# Substitutions in an antibody Fv against ribosomal protein uS10

The target is small ribosomal subunit protein uS10 from the TACK group.

Target sequence: MTEILRIELVSVNPESLEKVSRMFKEIADKMGVRVKGPIPLPTKRLRVTALRNPSGEGTNRYDKYELRIHKRIIDIPNPDERYIRSIMGITLPDDVKISIVLM

Starting heavy (HC) and light (LC) chains, each numbered sequentially: VH: QVQLQQSGTELKKPGASVKISCKATGYTFTEYEMEWIKQRPGHGLEWIGEILPYDGDTNYNENFKGKATFTANTSSNTVYMQLSSLTSEDSAVYYCARDDVEIGFDYWGQGTLVTVSA VL: DIVMTQSQKFMSTSVGDRVSVTCKASQNIKGFLAWYQEKPGQSPKTLIYSATKRFSGVPDRFTGSASGTDFTLTITNVQSEDLAEYFCQQYSNYPDTFGGGTKLEIK

The predicted pose of the binder on its target:
Amino acid sequence: MTEILRIELVSVNPESLEKVSRMFKEIADKMGVRVKGPIPLPTKRLRVTALRNPSGEGTNRYDKYELRIHKRIIDIPNPDERYIRSIMGITLPDDVKISIVLM
Amino acid sequence: QVQLQQSGTELKKPGASVKISCKATGYTFTEYEMEWIKQRPGHGLEWIGEILPYDGDTNYNENFKGKATFTANTSSNTVYMQLSSLTSEDSAVYYCARDDVEIGFDYWGQGTLVTVSA
Amino acid sequence: DIVMTQSQKFMSTSVGDRVSVTCKASQNIKGFLAWYQEKPGQSPKTLIYSATKRFSGVPDRFTGSASGTDFTLTITNVQSEDLAEYFCQQYSNYPDTFGGGTKLEIK
């Protein structure tokens, strides 16, 4: 039965995602590991409306804030233990979250 | 429906170059690697390499490094393969195919015949 | 590189028969094996992926099986339209590699 390891990278900073994606692909190239992606997933947008002036006279005014959450996936068919160990040793930027799913 | 439409037959002289196109429709072009495969009578099928249109990243079979070059145009959903310094050994049918990580080459183009003769 | 070997280059069978095409990998490919059918004058079509799974639209009479590094495409109730060349391919490791092909003739 074939196993595919999906690495999901999540960040508010798309430059950090591209940097980490490139590192993962460069390690794969050095080891001859088959890697597919990175593939961008739809950007999640979180919006918050906050009262600008909480008290006082007159009409209330609001500020709108938007947080953009970017996501990339990298698929590794036939997961190589050496590759997994190598990427676990990488220090990720604080703004990049990684999750790994076995498919 | 996924379709891969390749450019037509090419007749070339030794030493020339050729550029073959593969236009993709029916799916999100940037989300799948595109593969190139060479078929010669008596030599079977040979993987040339792949390109990911999202970022233009390529992987080449060592046997084709310096021979084949891939590019992609995301505005036209088209990938290209250029073959340089043609010899009679380059006479073949060339296929593009879409790669799916689970299925492998799930959809193939119709093939492009390249004939190299003096 | 992983070598894929199809030891039978030609096979002959009759309509209604069962035939098996074999393919051997030079190392463990963990089931990342596809079978393709190439009919005369047509491009290859995917039959089987992941060694045992049928691609969309492929008839039930095509089945894939695996034992270690030995892979088999079995065609039951062979039909005249099954006249084709059959290739295996591994997609476990770069470079992707193909078997040499098996031409199936229908009497």

The structures and binding effects described here, however plausible, are computed predictions rather than measurements.

## Design 1: LC p.Ser50Arg

Carrying LC p.Ser50Arg, the binder is predicted to bind far worse than the incumbent, which is the starting design. LC Ser50, in CDR-L2, hydrogen-bonds to target Thr2. With arginine there, no reliable binding pose emerges. A long, charged side chain may not fit where a small hydroxyl meets the target's N-terminus, so serine stays.

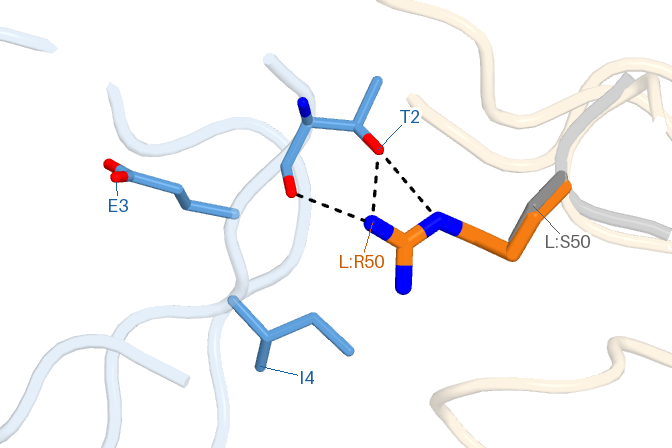
LC p.Ser50Arg, with the old side chain gray, the new one orange, and target Thr2, Glu3 and Ile4 blue. These views use one predicted model apiece and draw its polar contacts as dashes; a bond that most other predictions lack is treated as absent in the text.

## Design 2: HC p.Glu33Asp

The binder is altered by HC p.Glu33Asp, and its predicted grip tightens. In CDR-H1, glutamate packs against target Lys36 and hydrogen-bonds to the backbone of target Gly37. Aspartate trades these contacts for a salt bridge to Lys36, probably because its shorter side chain places the charge better. HC Tyr54 also gains packing on target Pro38. This design becomes the incumbent.

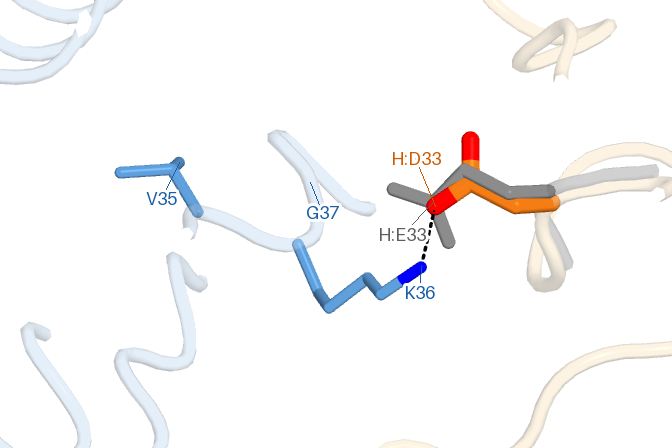
HC p.Glu33Asp beside target Val35, Lys36 and Gly37.

## Design 3: HC p.Tyr54Gln

With HC p.Tyr54Gln under evaluation, the result is a looser predicted binder than the incumbent. This CDR-H2 tyrosine hydrogen-bonds to target Glu18 and Arg72 and packs against Glu18, Pro38 and Pro40. Glutamine keeps only the Pro40 contact. A flexible amide seems a poor replacement for a flat ring against prolines, and the substitution is dropped.

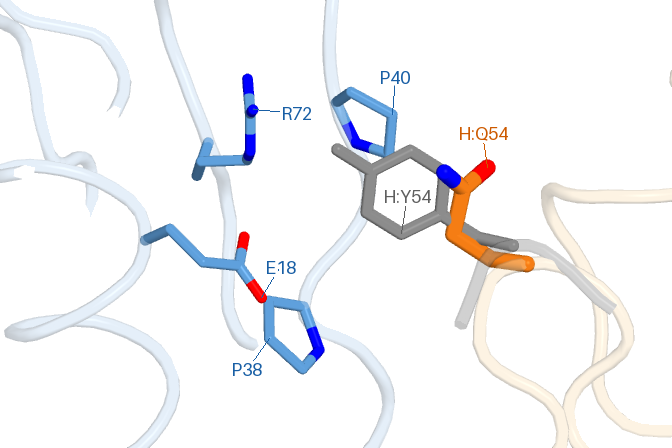
HC p.Tyr54Gln among target Glu18, Pro38, Pro40 and Arg72.

## Design 4: HC p.Glu31Asp

Next comes HC p.Glu31Asp, and the predicted verdict is neutral. Either acid at this CDR-H1 position rests against target Ile39. With no charge pairing to adjust, shortening the side chain appears to matter little. The incumbent keeps its glutamate.

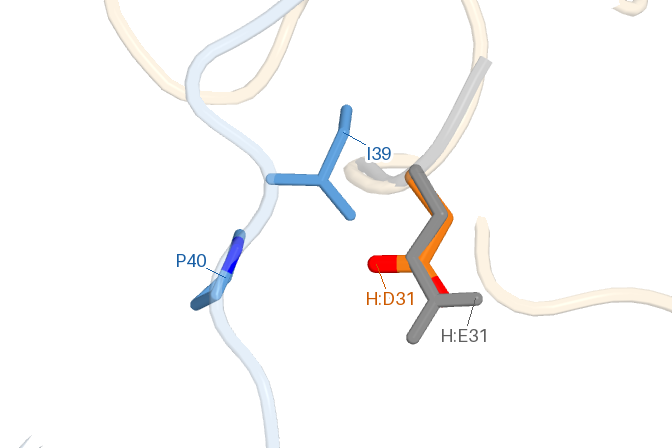
HC p.Glu31Asp near target Ile39 and Pro40.

## Design 5: LC p.Asn93Val

The modelled interface with LC p.Asn93Val is better than the incumbent's. Asparagine, in CDR-L3, only grazes target Arg34 and Asn78, and valine grazes just Arg34. These contacts do not explain the gain, although a β-branched residue might steady the loop. Valine is carried forward.

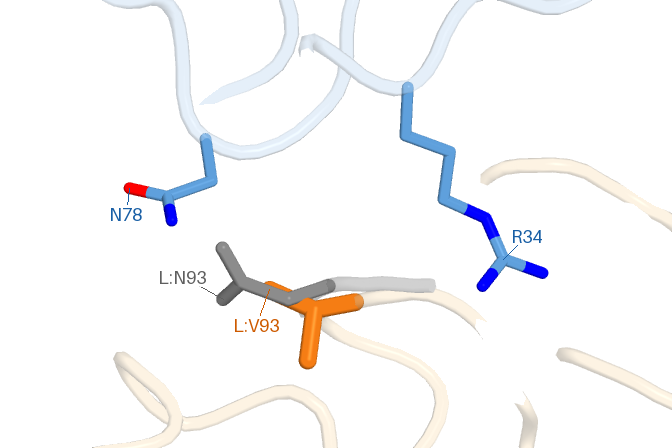
LC p.Asn93Val near target Arg34 and Asn78.

## Design 6: LC p.Phe32Leu

Carrying LC p.Phe32Leu, the binder is expected to bind far worse than the incumbent. The CDR-L1 phenylalanine lies against target Thr2, Ile4, Pro77 and Asn78, whereas leucine reaches only Thr2 and Pro77. Elsewhere, the LC Tyr91 backbone gains a hydrogen bond to target Arg34, but HC Tyr54 loses target Pro38 and HC Asp55 loses its salt bridge to target Lys25. The ring's breadth seems to help seat the whole binder, so phenylalanine stays.

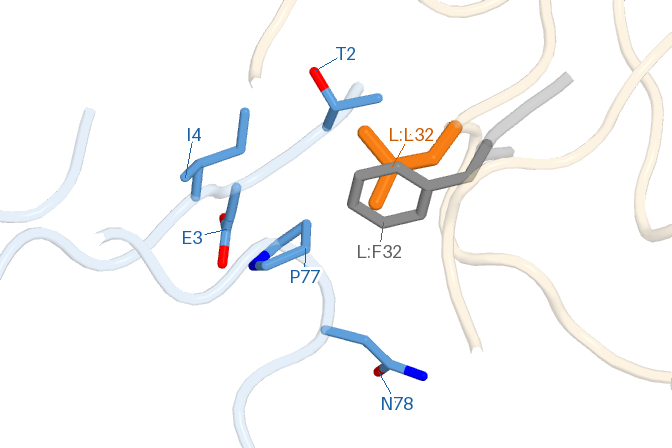
LC p.Phe32Leu with target Thr2, Glu3, Ile4, Pro77 and Asn78.

## Design 7: LC p.Ser50Leu

The binder is altered by LC p.Ser50Leu, which loosens its predicted grip. Leucine cannot make serine's hydrogen bond to target Thr2 and merely brushes that residue. A new backbone hydrogen bond between LC Lys30 and Thr2 does not make up the loss. Together with the arginine result, this suggests that the site prefers a small polar residue, and serine is retained.

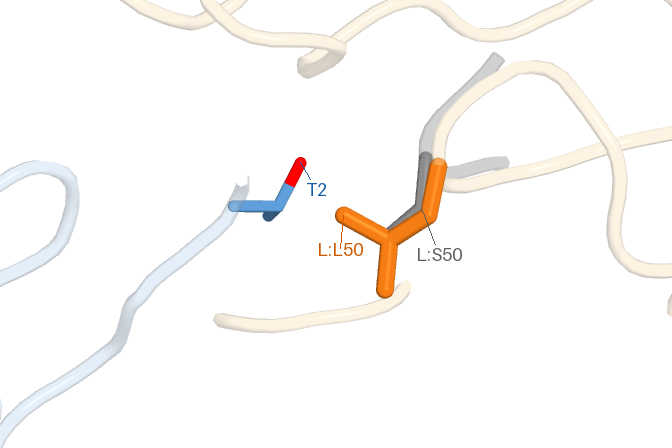
LC p.Ser50Leu beside target Thr2.

## Design 8: LC p.Phe32Lys

Here LC p.Phe32Lys is evaluated, giving a far looser predicted binder than the incumbent. The ring that spans target Thr2, Ile4, Pro77 and Asn78 is gone, and the binder finds no dependable pose. Like leucine, lysine lacks a broad face, and it also brings a charge to a partly hydrophobic patch, which probably adds to the cost. The incumbent stands.

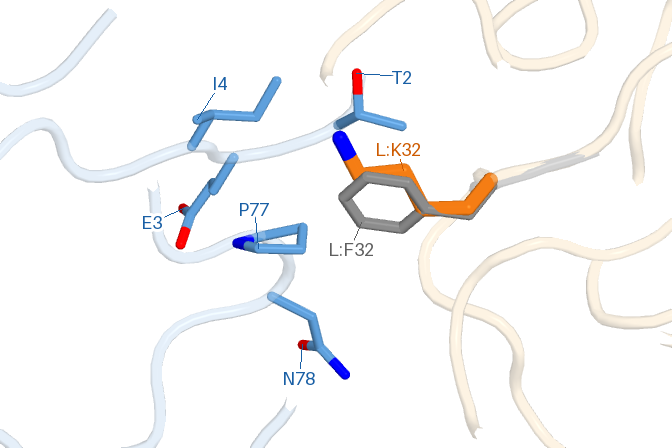
LC p.Phe32Lys laid onto the earlier design's pose, with target Thr2, Glu3, Ile4, Pro77 and Asn78.

## Design 9: HC p.Phe29Ile

For HC p.Phe29Ile, the predicted verdict is a gain. Neither side chain at this CDR-H1 position makes lasting contact with the target. Elsewhere, HC Glu31 stops packing on target Ile39, and LC Lys30 loses a hydrogen bond to target Asn78. The contacts thus leave the gain unexplained, though a shift in loop shape is possible. This design takes over as the incumbent.

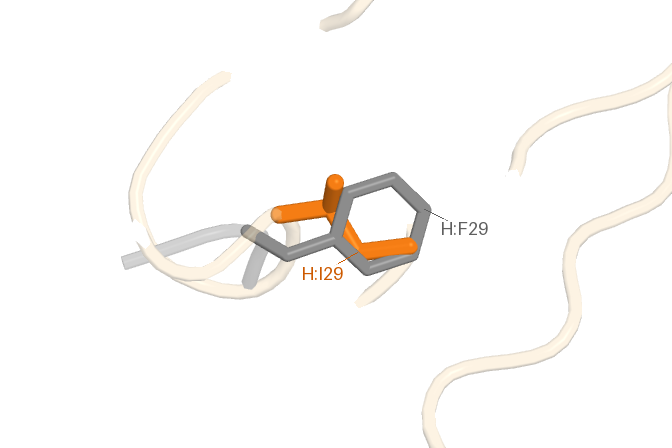
HC p.Phe29Ile, with no target residue close enough to draw.

## Design 10: HC p.Tyr54Phe

The computed interface with HC p.Tyr54Phe improves on the incumbent's. Removing the hydroxyl gives up the hydrogen bonds to target Glu18 and Arg72, along with packing on Glu18, but the ring still lies against Pro38, Pro40 and Arg72. Set beside the glutamine result, this suggests that the ring is what counts. The hydroxyl's bonds may not repay the cost of shedding its water. Phenylalanine is kept.

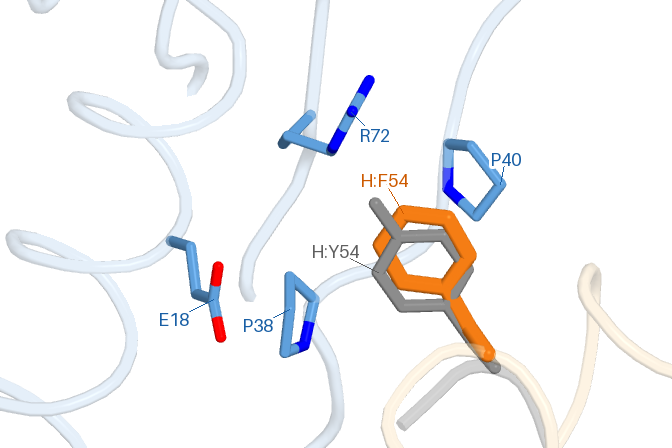
HC p.Tyr54Phe among target Glu18, Pro38, Pro40 and Arg72.

## Design 11: HC p.Leu52Asp

Carrying HC p.Leu52Asp, the binder is predicted to bind far worse than the incumbent. Leucine, in CDR-H2, covers target Gly37 and Pro38, and with aspartate no convincing pose is found. This stretch of target loop offers no positive side chain, so a carboxylate would probably be buried without a partner. Leucine remains.

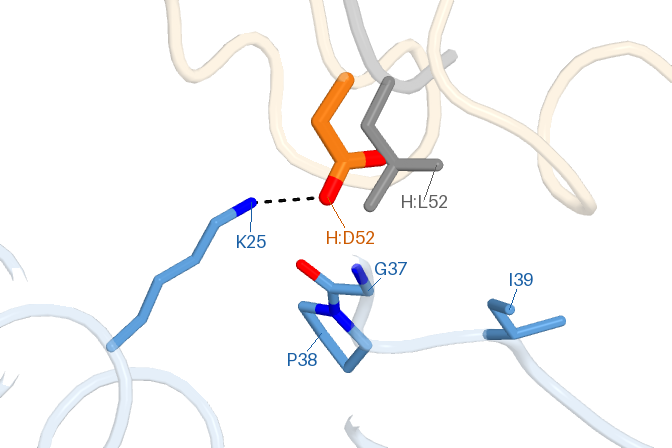
HC p.Leu52Asp with target Lys25, Gly37, Pro38 and Ile39.

## Design 12: LC p.Tyr91Asp

The binder is altered by LC p.Tyr91Asp, and its predicted grip loosens sharply. The CDR-L3 tyrosine hardly touches target Arg34, while aspartate makes a backbone hydrogen bond to it. LC Ser92 also gains a hydrogen bond to target Asn78, and HC Glu102 loses its packing on target Ile4. These changes hardly account for so large a loss, and the ring may instead support the binder's own loops. The substitution is discarded.

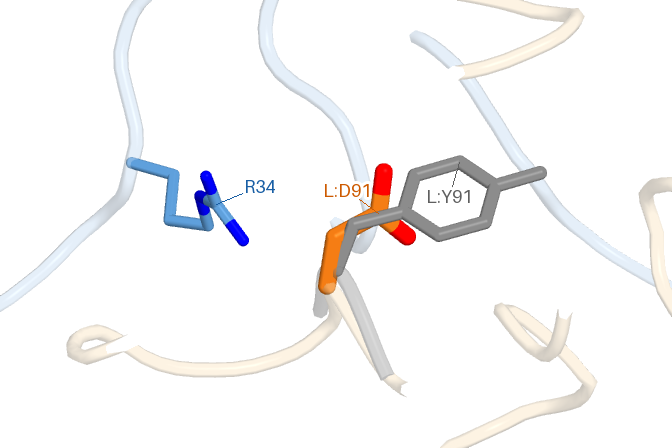
LC p.Tyr91Asp near target Arg34.

## Design 13: HC p.Asp57Thr

When HC p.Asp57Thr is evaluated, the binder is predicted to be about as tight as the incumbent. Aspartate, in CDR-H2, packs against Lys25 on a target helix and forms a salt bridge with it. Threonine keeps the packing and hydrogen-bonds instead, so a neutral polar partner appears sufficient here. The incumbent is unchanged.

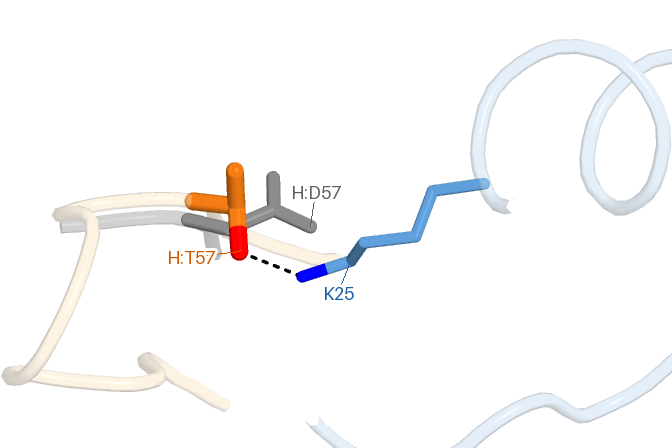
HC p.Asp57Thr beside target Lys25.

## Design 14: HC p.Asp33Gln

For HC p.Asp33Gln, the predicted verdict is a loss. The salt bridge to target Lys36 gives way to packing alone. Glutamine is uncharged and as long as the original glutamate, which also lacked this bridge. The position therefore seems to need both a negative charge and a short reach, and aspartate stays.

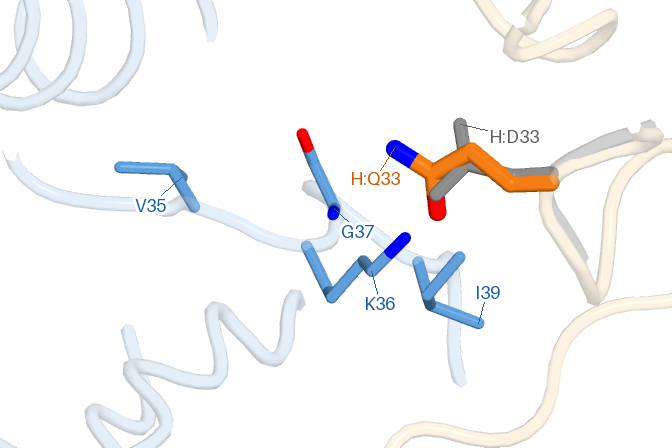
HC p.Asp33Gln with target Val35, Lys36, Gly37 and Ile39.

## Design 15: HC p.Tyr32Asn

The modelled interface with HC p.Tyr32Asn is about equal to the incumbent's. Both side chains at this CDR-H1 position only skim target Ile39, so this ring apparently contributes little to binding. The substitution is not carried forward.

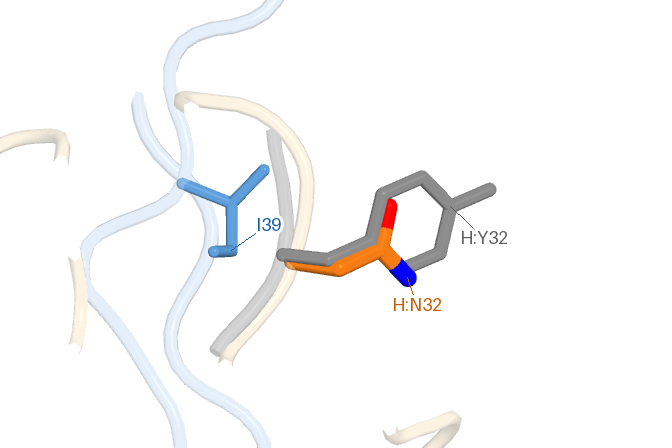
HC p.Tyr32Asn near target Ile39.

## The final design

Design 10 is the best overall, combining HC p.Phe29Ile/p.Glu33Asp/p.Tyr54Phe with LC p.Asn93Val. It is predicted to bind far better than the starting design, and its interface is modelled with confidence.

Final sequence: VH: QVQLQQSGTELKKPGASVKISCKATGYTITEYDMEWIKQRPGHGLEWIGEILPFDGDTNYNENFKGKATFTANTSSNTVYMQLSSLTSEDSAVYYCARDDVEIGFDYWGQGTLVTVSA VL: DIVMTQSQKFMSTSVGDRVSVTCKASQNIKGFLAWYQEKPGQSPKTLIYSATKRFSGVPDRFTGSASGTDFTLTITNVQSEDLAEYFCQQYSVYPDTFGGGTKLEIK

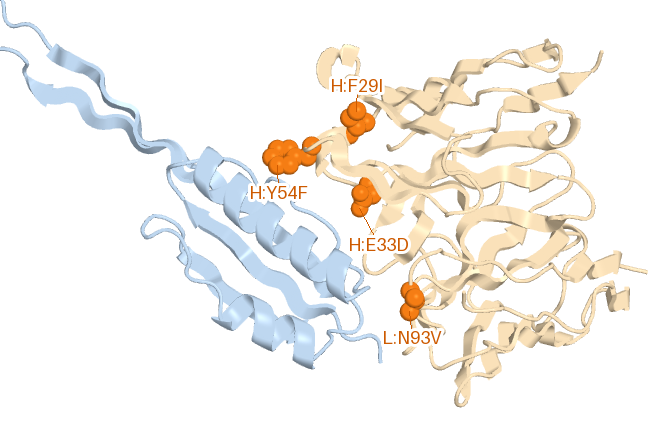
The whole final complex, with the target pale blue, the binder pale orange, and side chains that differ from the start as orange spheres.

## What this target wants from a binder

The predictions favor acids around the target's basic loop residues. Target Lys36 pairs with HC Asp33, Glu35, Glu50 and Asp99, with aspartate the best residue tried at HC 33. Target Arg34 pairs with LC Asp96 and packs against LC Tyr94. Target Lys25 meets HC Asp55 and Asp57, although threonine serves about equally at HC 57.

They also favor nonpolar cover on two patches. HC Leu52 and Phe54 share the surface formed by target Gly37, Pro38, Pro40 and Arg72, where the ring needs no hydroxyl. Target Ile4 and Pro77 take the broad ring of LC Phe32, alongside HC Val101. Nearby, target Thr2 is best matched by the small hydroxyl of LC Ser50.

With little or no direct contact, the predictions prefer HC Ile29, LC Val93 and LC Tyr91, while HC 31 and 32 tolerate the changes tried. They argue against bulk at LC 50, charge at HC 52, a neutral amide at HC 33, and giving up the rings at LC 32, LC 91 or HC 54.